# Interface edits in a minibinder against ALG13

The target is UDP-N-acetylglucosamine transferase subunit ALG13 from an unclassified Pseudogymnoascus.

Target sequence: MPPRTCLITLGATAPFPALLSASLSPAFLSTLSSQGYTHLTLQCGADLVPAQEWITKLAPTLKNLGLSVRAFGFQGGGLGEEMRECKADAGEGRRRGCVVSHAGAGTALDALRLSLPLILVPNPALLDNHQLELAKELDRMGYAVHGRLEDLSVALKESEERALREWSETDGGGGRGSVMDVVGSELGYEPEERREEEVRGVLD

Starting binder sequence: PPPTPEEAAREVVEGLIALAREQGLSESAVSILRLFRLFMLSAGLTVEQINRAGRRIREVILAAAEEQRRRQ

This is the structural model for those sequences.
């Protein structure tokens, strides 16, 4: 089975137990397996200990589904390595996965920059109208799926079936000095690929 | 009174969209600029960060327009 990774971000500071529960639900795990996913990676903050305990309890189910699941805590250096695992790589036989995000602007920017399928699930316990508005607008424009907690499997299937728009070289976001690089820089995120692109952009 | 982040983001993005259209960039580029407001506000950028990002994105637009002209 060629590797295919789903990355789910639960947030750094506020807990998001509803997304953790949806991510590890039998329905969602079965949907991942049926779509050929082999890896599920959970980025946690306050949810880390409960996530690890739940994964341990699920070990027989995960083995039966052919899924390798891991959870890790907040990383100050961004999610570049984890997102690279979601990228297609024909040389390594890796299939393009997806990103499910609690609608953090940095994670959304990174996924769009890498043209990864993106599902946005704003945390309803946080009254942040801009994150919900961002998720809705990215969905309306065809760049992401606005996912609902009760229907995360549906959102996953929609991300697979719906041909989500990707960056093109003519959109000003396809590499060197892109809009997404500028916004990421103001947020303090510097993915490995962005650094290399900036060097190449200077030489062109 | 000084502008709010919402007011600053709107003004900056409207100016960037006008520039992109003047330079002949595609509507895809304009669509990304419309999202820029939401990204900045969702990230909680200050007015100064918004203005700085706007100046940098102006340079991105001008570079993209120059590259497009070179291909033609």
């Amino acid at each position: 089975m060629p590797p295919r990774t789903c990355l789910i971000t639960l947030g750094a500071t506020a807990p998001f137990p509803a997304l953790l529960s949806a991510s590890l639900s039998p329905a969602f795990l079965s949907t991942l397996s049926s779509q050929g996913y082999t890896h599920l990676t959970l980025q946690c903050g306050a949810d880390l200990v409960p996530a690890q305990e739940w994964i341990t309890k699920l070990a027989p189910t995960l083995k039966n589904l052919g899924l390798s699941v891991r959870a890790f805590g907040f990383q100050g250096g961004g999610l570049g390595e984890e997102m690279r695992e979601c990228k297609a790589d024909a040389g390594e036989g890796r299939r393009r996965g997806c990103v499910v995000s609690h609608a953090g602007a940095g994670t959304a920017l990174d996924a769009l920059r890498l043209s990864l399928p993106l599902i946005l699930v704003p945390n309803p316990a946080l009254l942040d109208n801009h994150q919900l508005e961002l998720a809705k607008e990215l969905d309306r424009m065809g760049y992401a799926v606005h996912g609902r907690l009760e229907d995360l499997s549906v959102a996953l299937k929609e991300s697979e079936e719906r041909a989500l728009r990707e960056w093109s070289e003519t959109d000003g976001g396809g590499g060197r000095g892109s809009v997404m690089d500028v916004v990421g820089s103001e947020l303090g995120y510097e993915p490995e690929e962005r650094r290399e692109e900036e060097v190449r952009g200077v030489l062109d | 009174p000084p502008p709010t982040p919402e007011e600053a983001a709107r003004e900056v993005v409207e100016g960037l969209i006008a520039l992109a259209r003047e330079q002949g960039l595609s509507e895809s580029a304009v669509s990304i600029l419309r999202l820029f407001r939401l990204f900045m506000l969702s990230a909680g950028l200050t007015v100064e960060q918004i203005n700085r990002a706007g100046r940098r994105i102006r340079e991105v637009i001008l570079a993209a327009a120059e590259e497009q002209r070179r291909r033609q």

All structures, and all gains, losses and unchanged outcomes, are computed rather than measured.

## The faces of binder helices 2 and 3

Round 1 makes R56Q in helix 3 of the starting design, the initial template, and is predicted to leave the stability of the complex about the same. Binder R56 lies against target V182, hydrogen-bonds to S185 and forms a salt bridge with E186. Glutamine keeps only the V182 contact, while binder F36 gains one with target W167. The polar links of R56 appear to add little, and the template stays as it is.

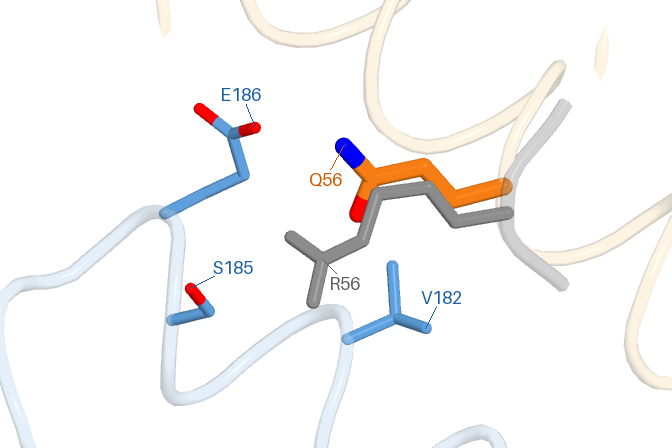
R56Q, with the old side chain in gray, the new one in orange and target V182, S185 and E186 in blue. Throughout, dashed lines are the polar contacts of just the one model drawn; a bond that most other predictions lack is treated as absent in the text.

In round 2, S42V in helix 2 is predicted to stabilize the complex. The serine only grazes target A103, A105, H130, Q131 and L134, whereas valine settles against A105, H130, Q131 and L134. A branched, nonpolar side chain probably fills space that the smaller, polar serine leaves open. S42V enters the template.

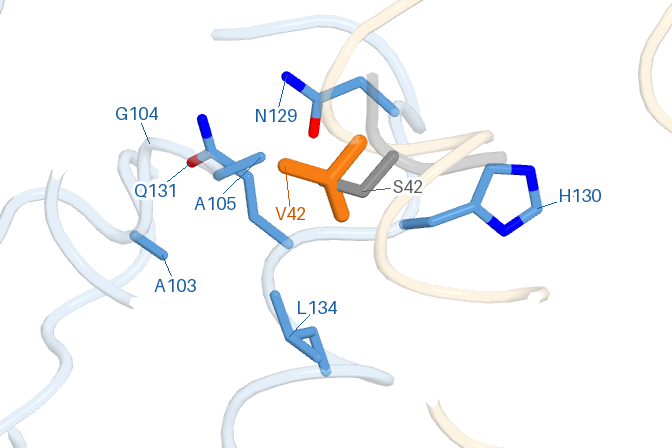
S42V among target A103, G104, A105, N129, H130, Q131 and L134.

Round 3 combines A29Y+A43G, both in helix 2, and is predicted to stabilize the complex strongly. Binder A29 has no lasting target contact, but tyrosine reaches the target loop at D171 and G172. Binder A43 rests on target L187, while glycine only skims L187 and A105. Elsewhere, binder F36 adds contacts with target L109 and W167, binder M40 meets target V183, and binder R56 loses its salt bridge to target E186. A flat ring laid against the loop is a plausible source of the gain, but this round cannot separate the edits. Both are carried forward.

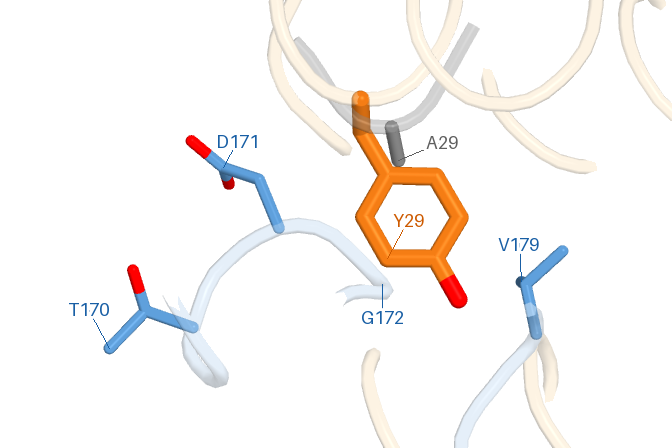
A29Y beside target T170, D171, G172 and V179.

## The rim and the sites near target H130 and D171

Round 4, E6A+R56H, has no appreciable predicted effect on stability. In helix 1, alanine gives up the contact of binder E6 with target H130. Histidine at binder position 56 stays against target V182 and removes the close approach of the arginine's positive charge to target R194. Binder I32 shifts from target D171 to E169, and binder Y29 loses target G172. The edits may be individually minor or may offset each other, and neither is kept.

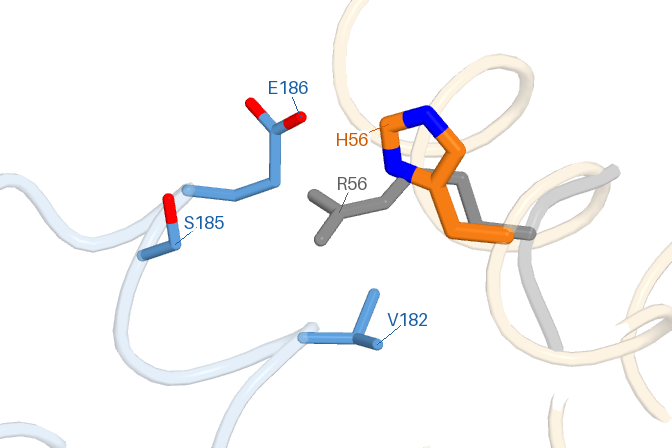
R56H with target V182, S185 and E186.

With S28E in helix 2, round 5 gives a complex predicted to be about as stable as the template's. The serine's hydrogen bond to target D171 is replaced by a salt bridge from glutamate to target R165. Binder I32 again moves from target D171 to E169, and binder Y29 parts from target G172. One polar link seems to substitute for another with no net benefit, and S28 stays.

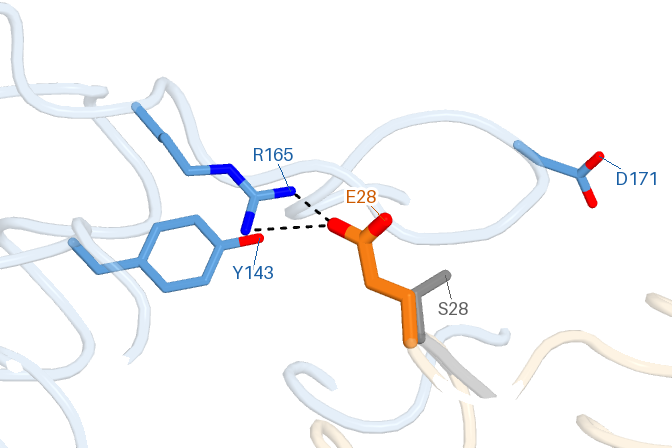
S28E near target Y143, R165 and D171.

Round 6 introduces S31L in helix 2, which is predicted to destabilize the complex. Leucine makes fuller contact with target M141 than serine does, and binder R56 regains its salt bridge to target E186. However, binder F39 loses target L112, and binder Q49 no longer rests against target E186. The added bulk may shift how the binder sits, although the contacts do not establish a cause. The template keeps S31.

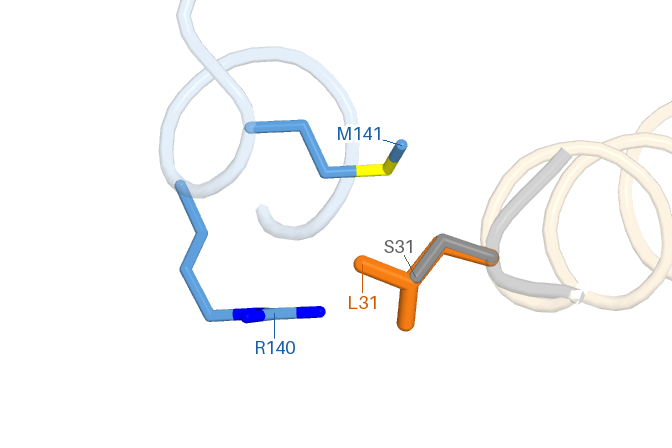
S31L next to target R140 and M141.

A8R+V42T, in round 7, is also predicted to destabilize the complex. Binder position 8, in helix 1, makes no persistent target contact as either residue. Threonine at position 42 retains valine's contacts with target A105, Q131 and L134 and hydrogen-bonds to the H130 backbone. Binder Q49 loses its hold on target E186, which pairs with binder R56 instead. Threonine resembles valine in shape, so the cost of burying a hydroxyl would fit both this result and round 2, but an effect of A8R cannot be excluded. Neither edit is retained.

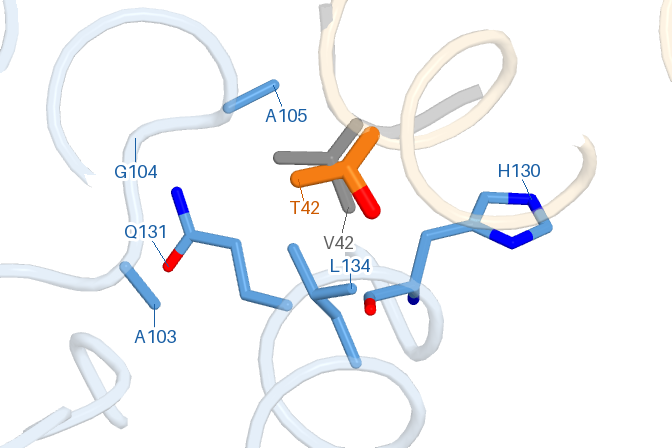
V42T among target A103, G104, A105, H130, Q131 and L134.

Round 8 makes Y29Q, and the prediction is a destabilized complex. Where tyrosine lies along target D171 and G172, glutamine only brushes T170. Binder I32 loses target D171 and binder F36 loses target L109, though binder L35 gains target Y143. Because the edit stands alone, it supports a contribution from the tyrosine itself, probably through a broad ring surface that a flexible amide side chain cannot supply. Y29 remains.

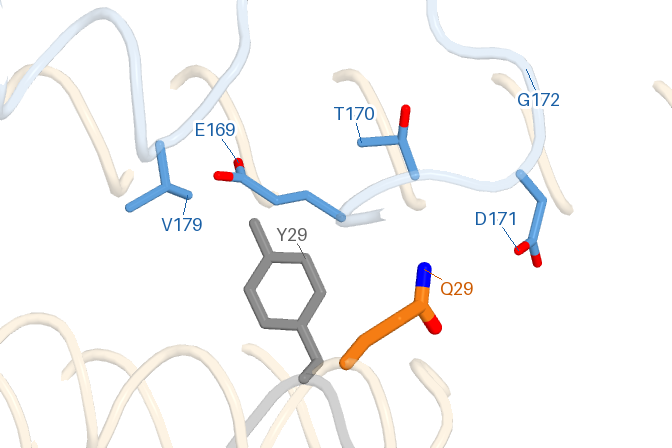
Y29Q beside target E169, T170, D171, G172 and V179.

In round 9, E6D is predicted to be neutral. Aspartate preserves the charge but is shorter, and it scarcely reaches target H130, which the glutamate contacts. Binder Y29 also loses target G172. Together with round 4, this suggests that the link from helix 1 to target H130 matters little. The template is unchanged.

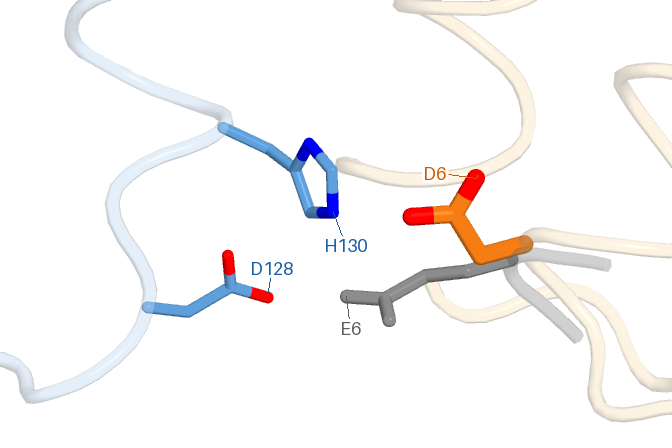
E6D with target D128 and H130.

## The glycine-rich target loop and the helix bearing E186

Round 10 places Q49K in helix 3, with essentially no change in predicted stability. Glutamine lies against target E186 and hydrogen-bonds to its backbone, whereas lysine makes only marginal contact despite its complementary charge. Binder R52 and R56 engage target E186 instead, the latter through a salt bridge, which may compensate. Q49 stays in the template.

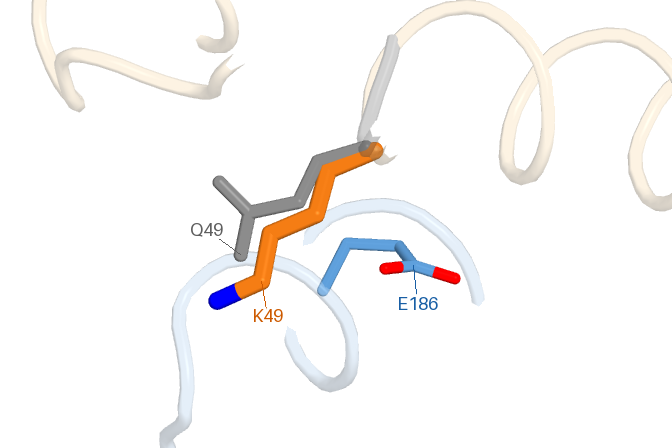
Q49K near target E186.

Y29N, the edit in round 11, is predicted to destabilize the complex. Asparagine gives up the tyrosine's contacts with target D171 and G172 and lightly touches G175 and R176. Binder S28 and I32 pick up target R176, while losses include the contact of binder I32 with target D171. As with glutamine, a smaller amide seems unable to replace the ring against this loop, and the edit is dropped.

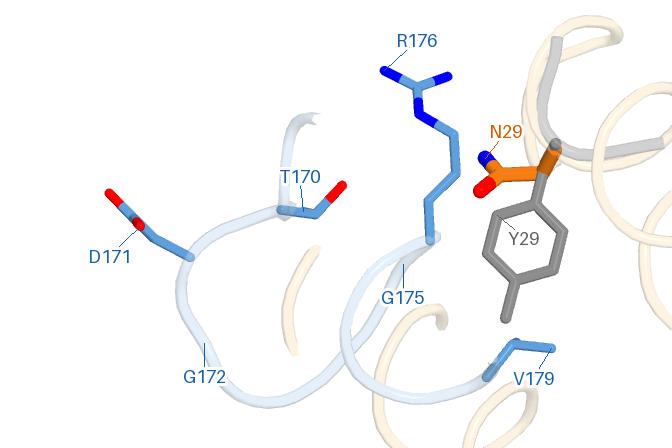
Y29N with target T170, D171, G172, G175, R176 and V179.

Round 12 tests V60Q in helix 3, and destabilization is again predicted. Valine sits against target G177 and S178, while glutamine makes only glancing contact with these residues and V182. In helix 2, binder I32, F36 and F39 lose target D171, L109 and L112, respectively. A compact nonpolar side chain probably fits this stretch of loop better than a longer polar one. The template retains V60.

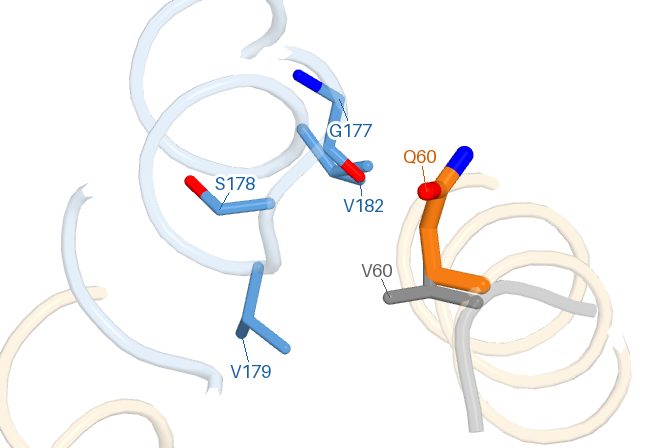
V60Q beside target G177, S178, V179 and V182.

Predicted stability holds steady with R56K in round 13. Lysine keeps the contact with target V182, forms a salt bridge with E186 and avoids the arginine's proximity to target R194. The charge pairing looks more favorable, yet it brings no clear gain, perhaps because water competes for these charged groups. The template continues with R56.

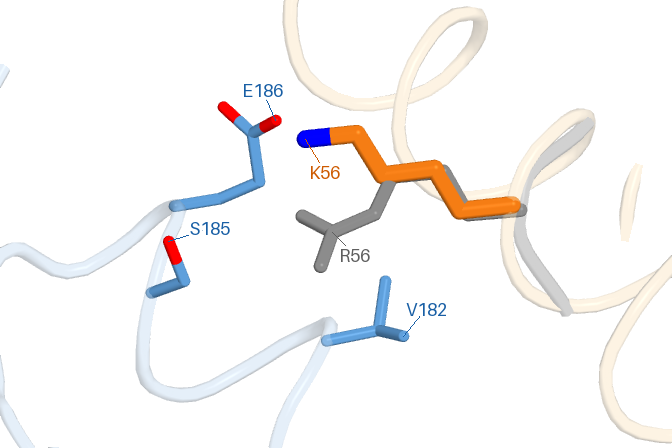
R56K with target V182, S185 and E186.

## The hydrophobic center

In round 14, L35F in helix 2 is predicted to destabilize the complex severely. Leucine fits against target L138, M141 and W167, and phenylalanine keeps these partners while adding E137 and Y143. At target E186, binder R56 gains a salt bridge and binder Q49 loses its packing. The contacts alone do not explain so large a loss. The rigid ring may be too bulky for a site that suits leucine, in which case its extra neighbors reflect crowding. L35 is kept.

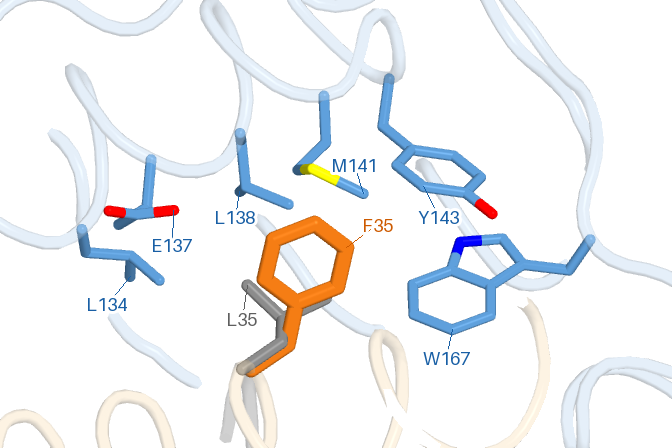
L35F among target L134, E137, L138, M141, Y143 and W167.

Round 15 makes F36A, also in helix 2, and is predicted to stabilize the complex. Phenylalanine contacts target L109, W167, V179, M180 and V183, whereas alanine only grazes V179, M180 and V183. Binder I32 gains target T170 and V179 in place of D171, binder F39 gains target M180 in place of L112, and binder V60 loses target G177. Removing the ring plausibly lets its neighbors on helix 2 settle more comfortably against the target. F36A joins the template.

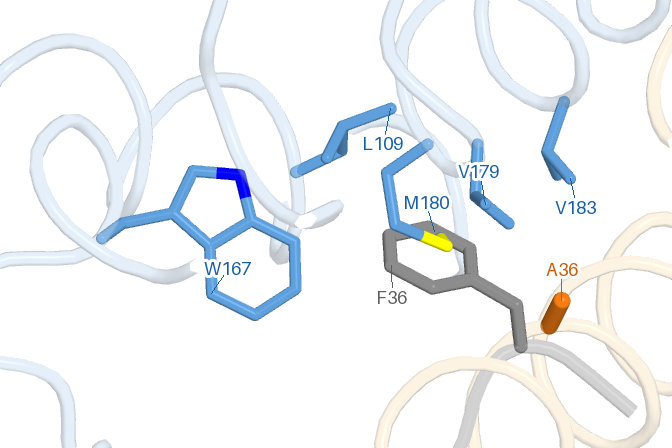
F36A among target L109, W167, V179, M180 and V183.

## The interface as a whole

The best design carries A29Y+F36A+S42V+A43G and is predicted to form a far more stable complex than the starting design, with a confidently modelled interface.

Final binder sequence: PPPTPEEAAREVVEGLIALAREQGLSESYVSILRLARLFMLVGGLTVEQINRAGRRIREVILAAAEEQRRRQ

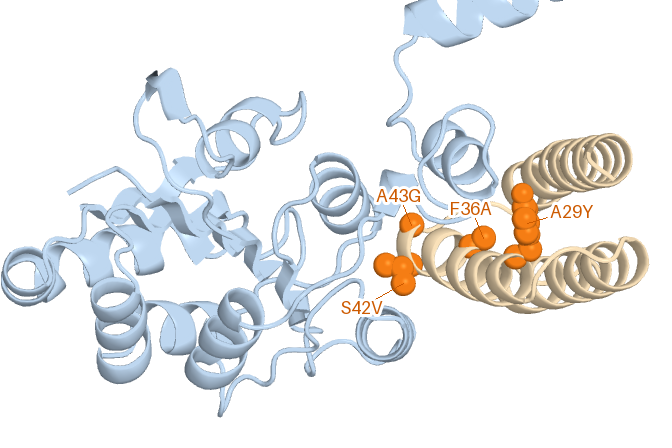
The whole final complex, with the target in pale blue, the binder in pale orange and the side chains that differ from the start as orange spheres.

The predictions favor a largely nonpolar helix 2 with side chains sized to their sites. Binder L35, L38 and F39 cover the target surface around L134, E137 and L138, and binder I32 meets the target from T170 to M180. Position 29 does better with tyrosine than with either amide against target D171 and G172. Position 42 favors a small, branched, nonpolar residue beside target A105 and L134. Alanine is preferred to phenylalanine at position 36, while glycine at 43 is compatible but untested alone.

On helix 3, the predictions favor compact valine over glutamine at position 60. Binder positions 6, 28, 49 and 56 tolerate the replacements tried, and new salt bridges there bring no clear predicted benefit. The changes to avoid are extra bulk at positions 31, 36 and especially 35, amides at 29 and 60, and probably a hydroxyl at 42.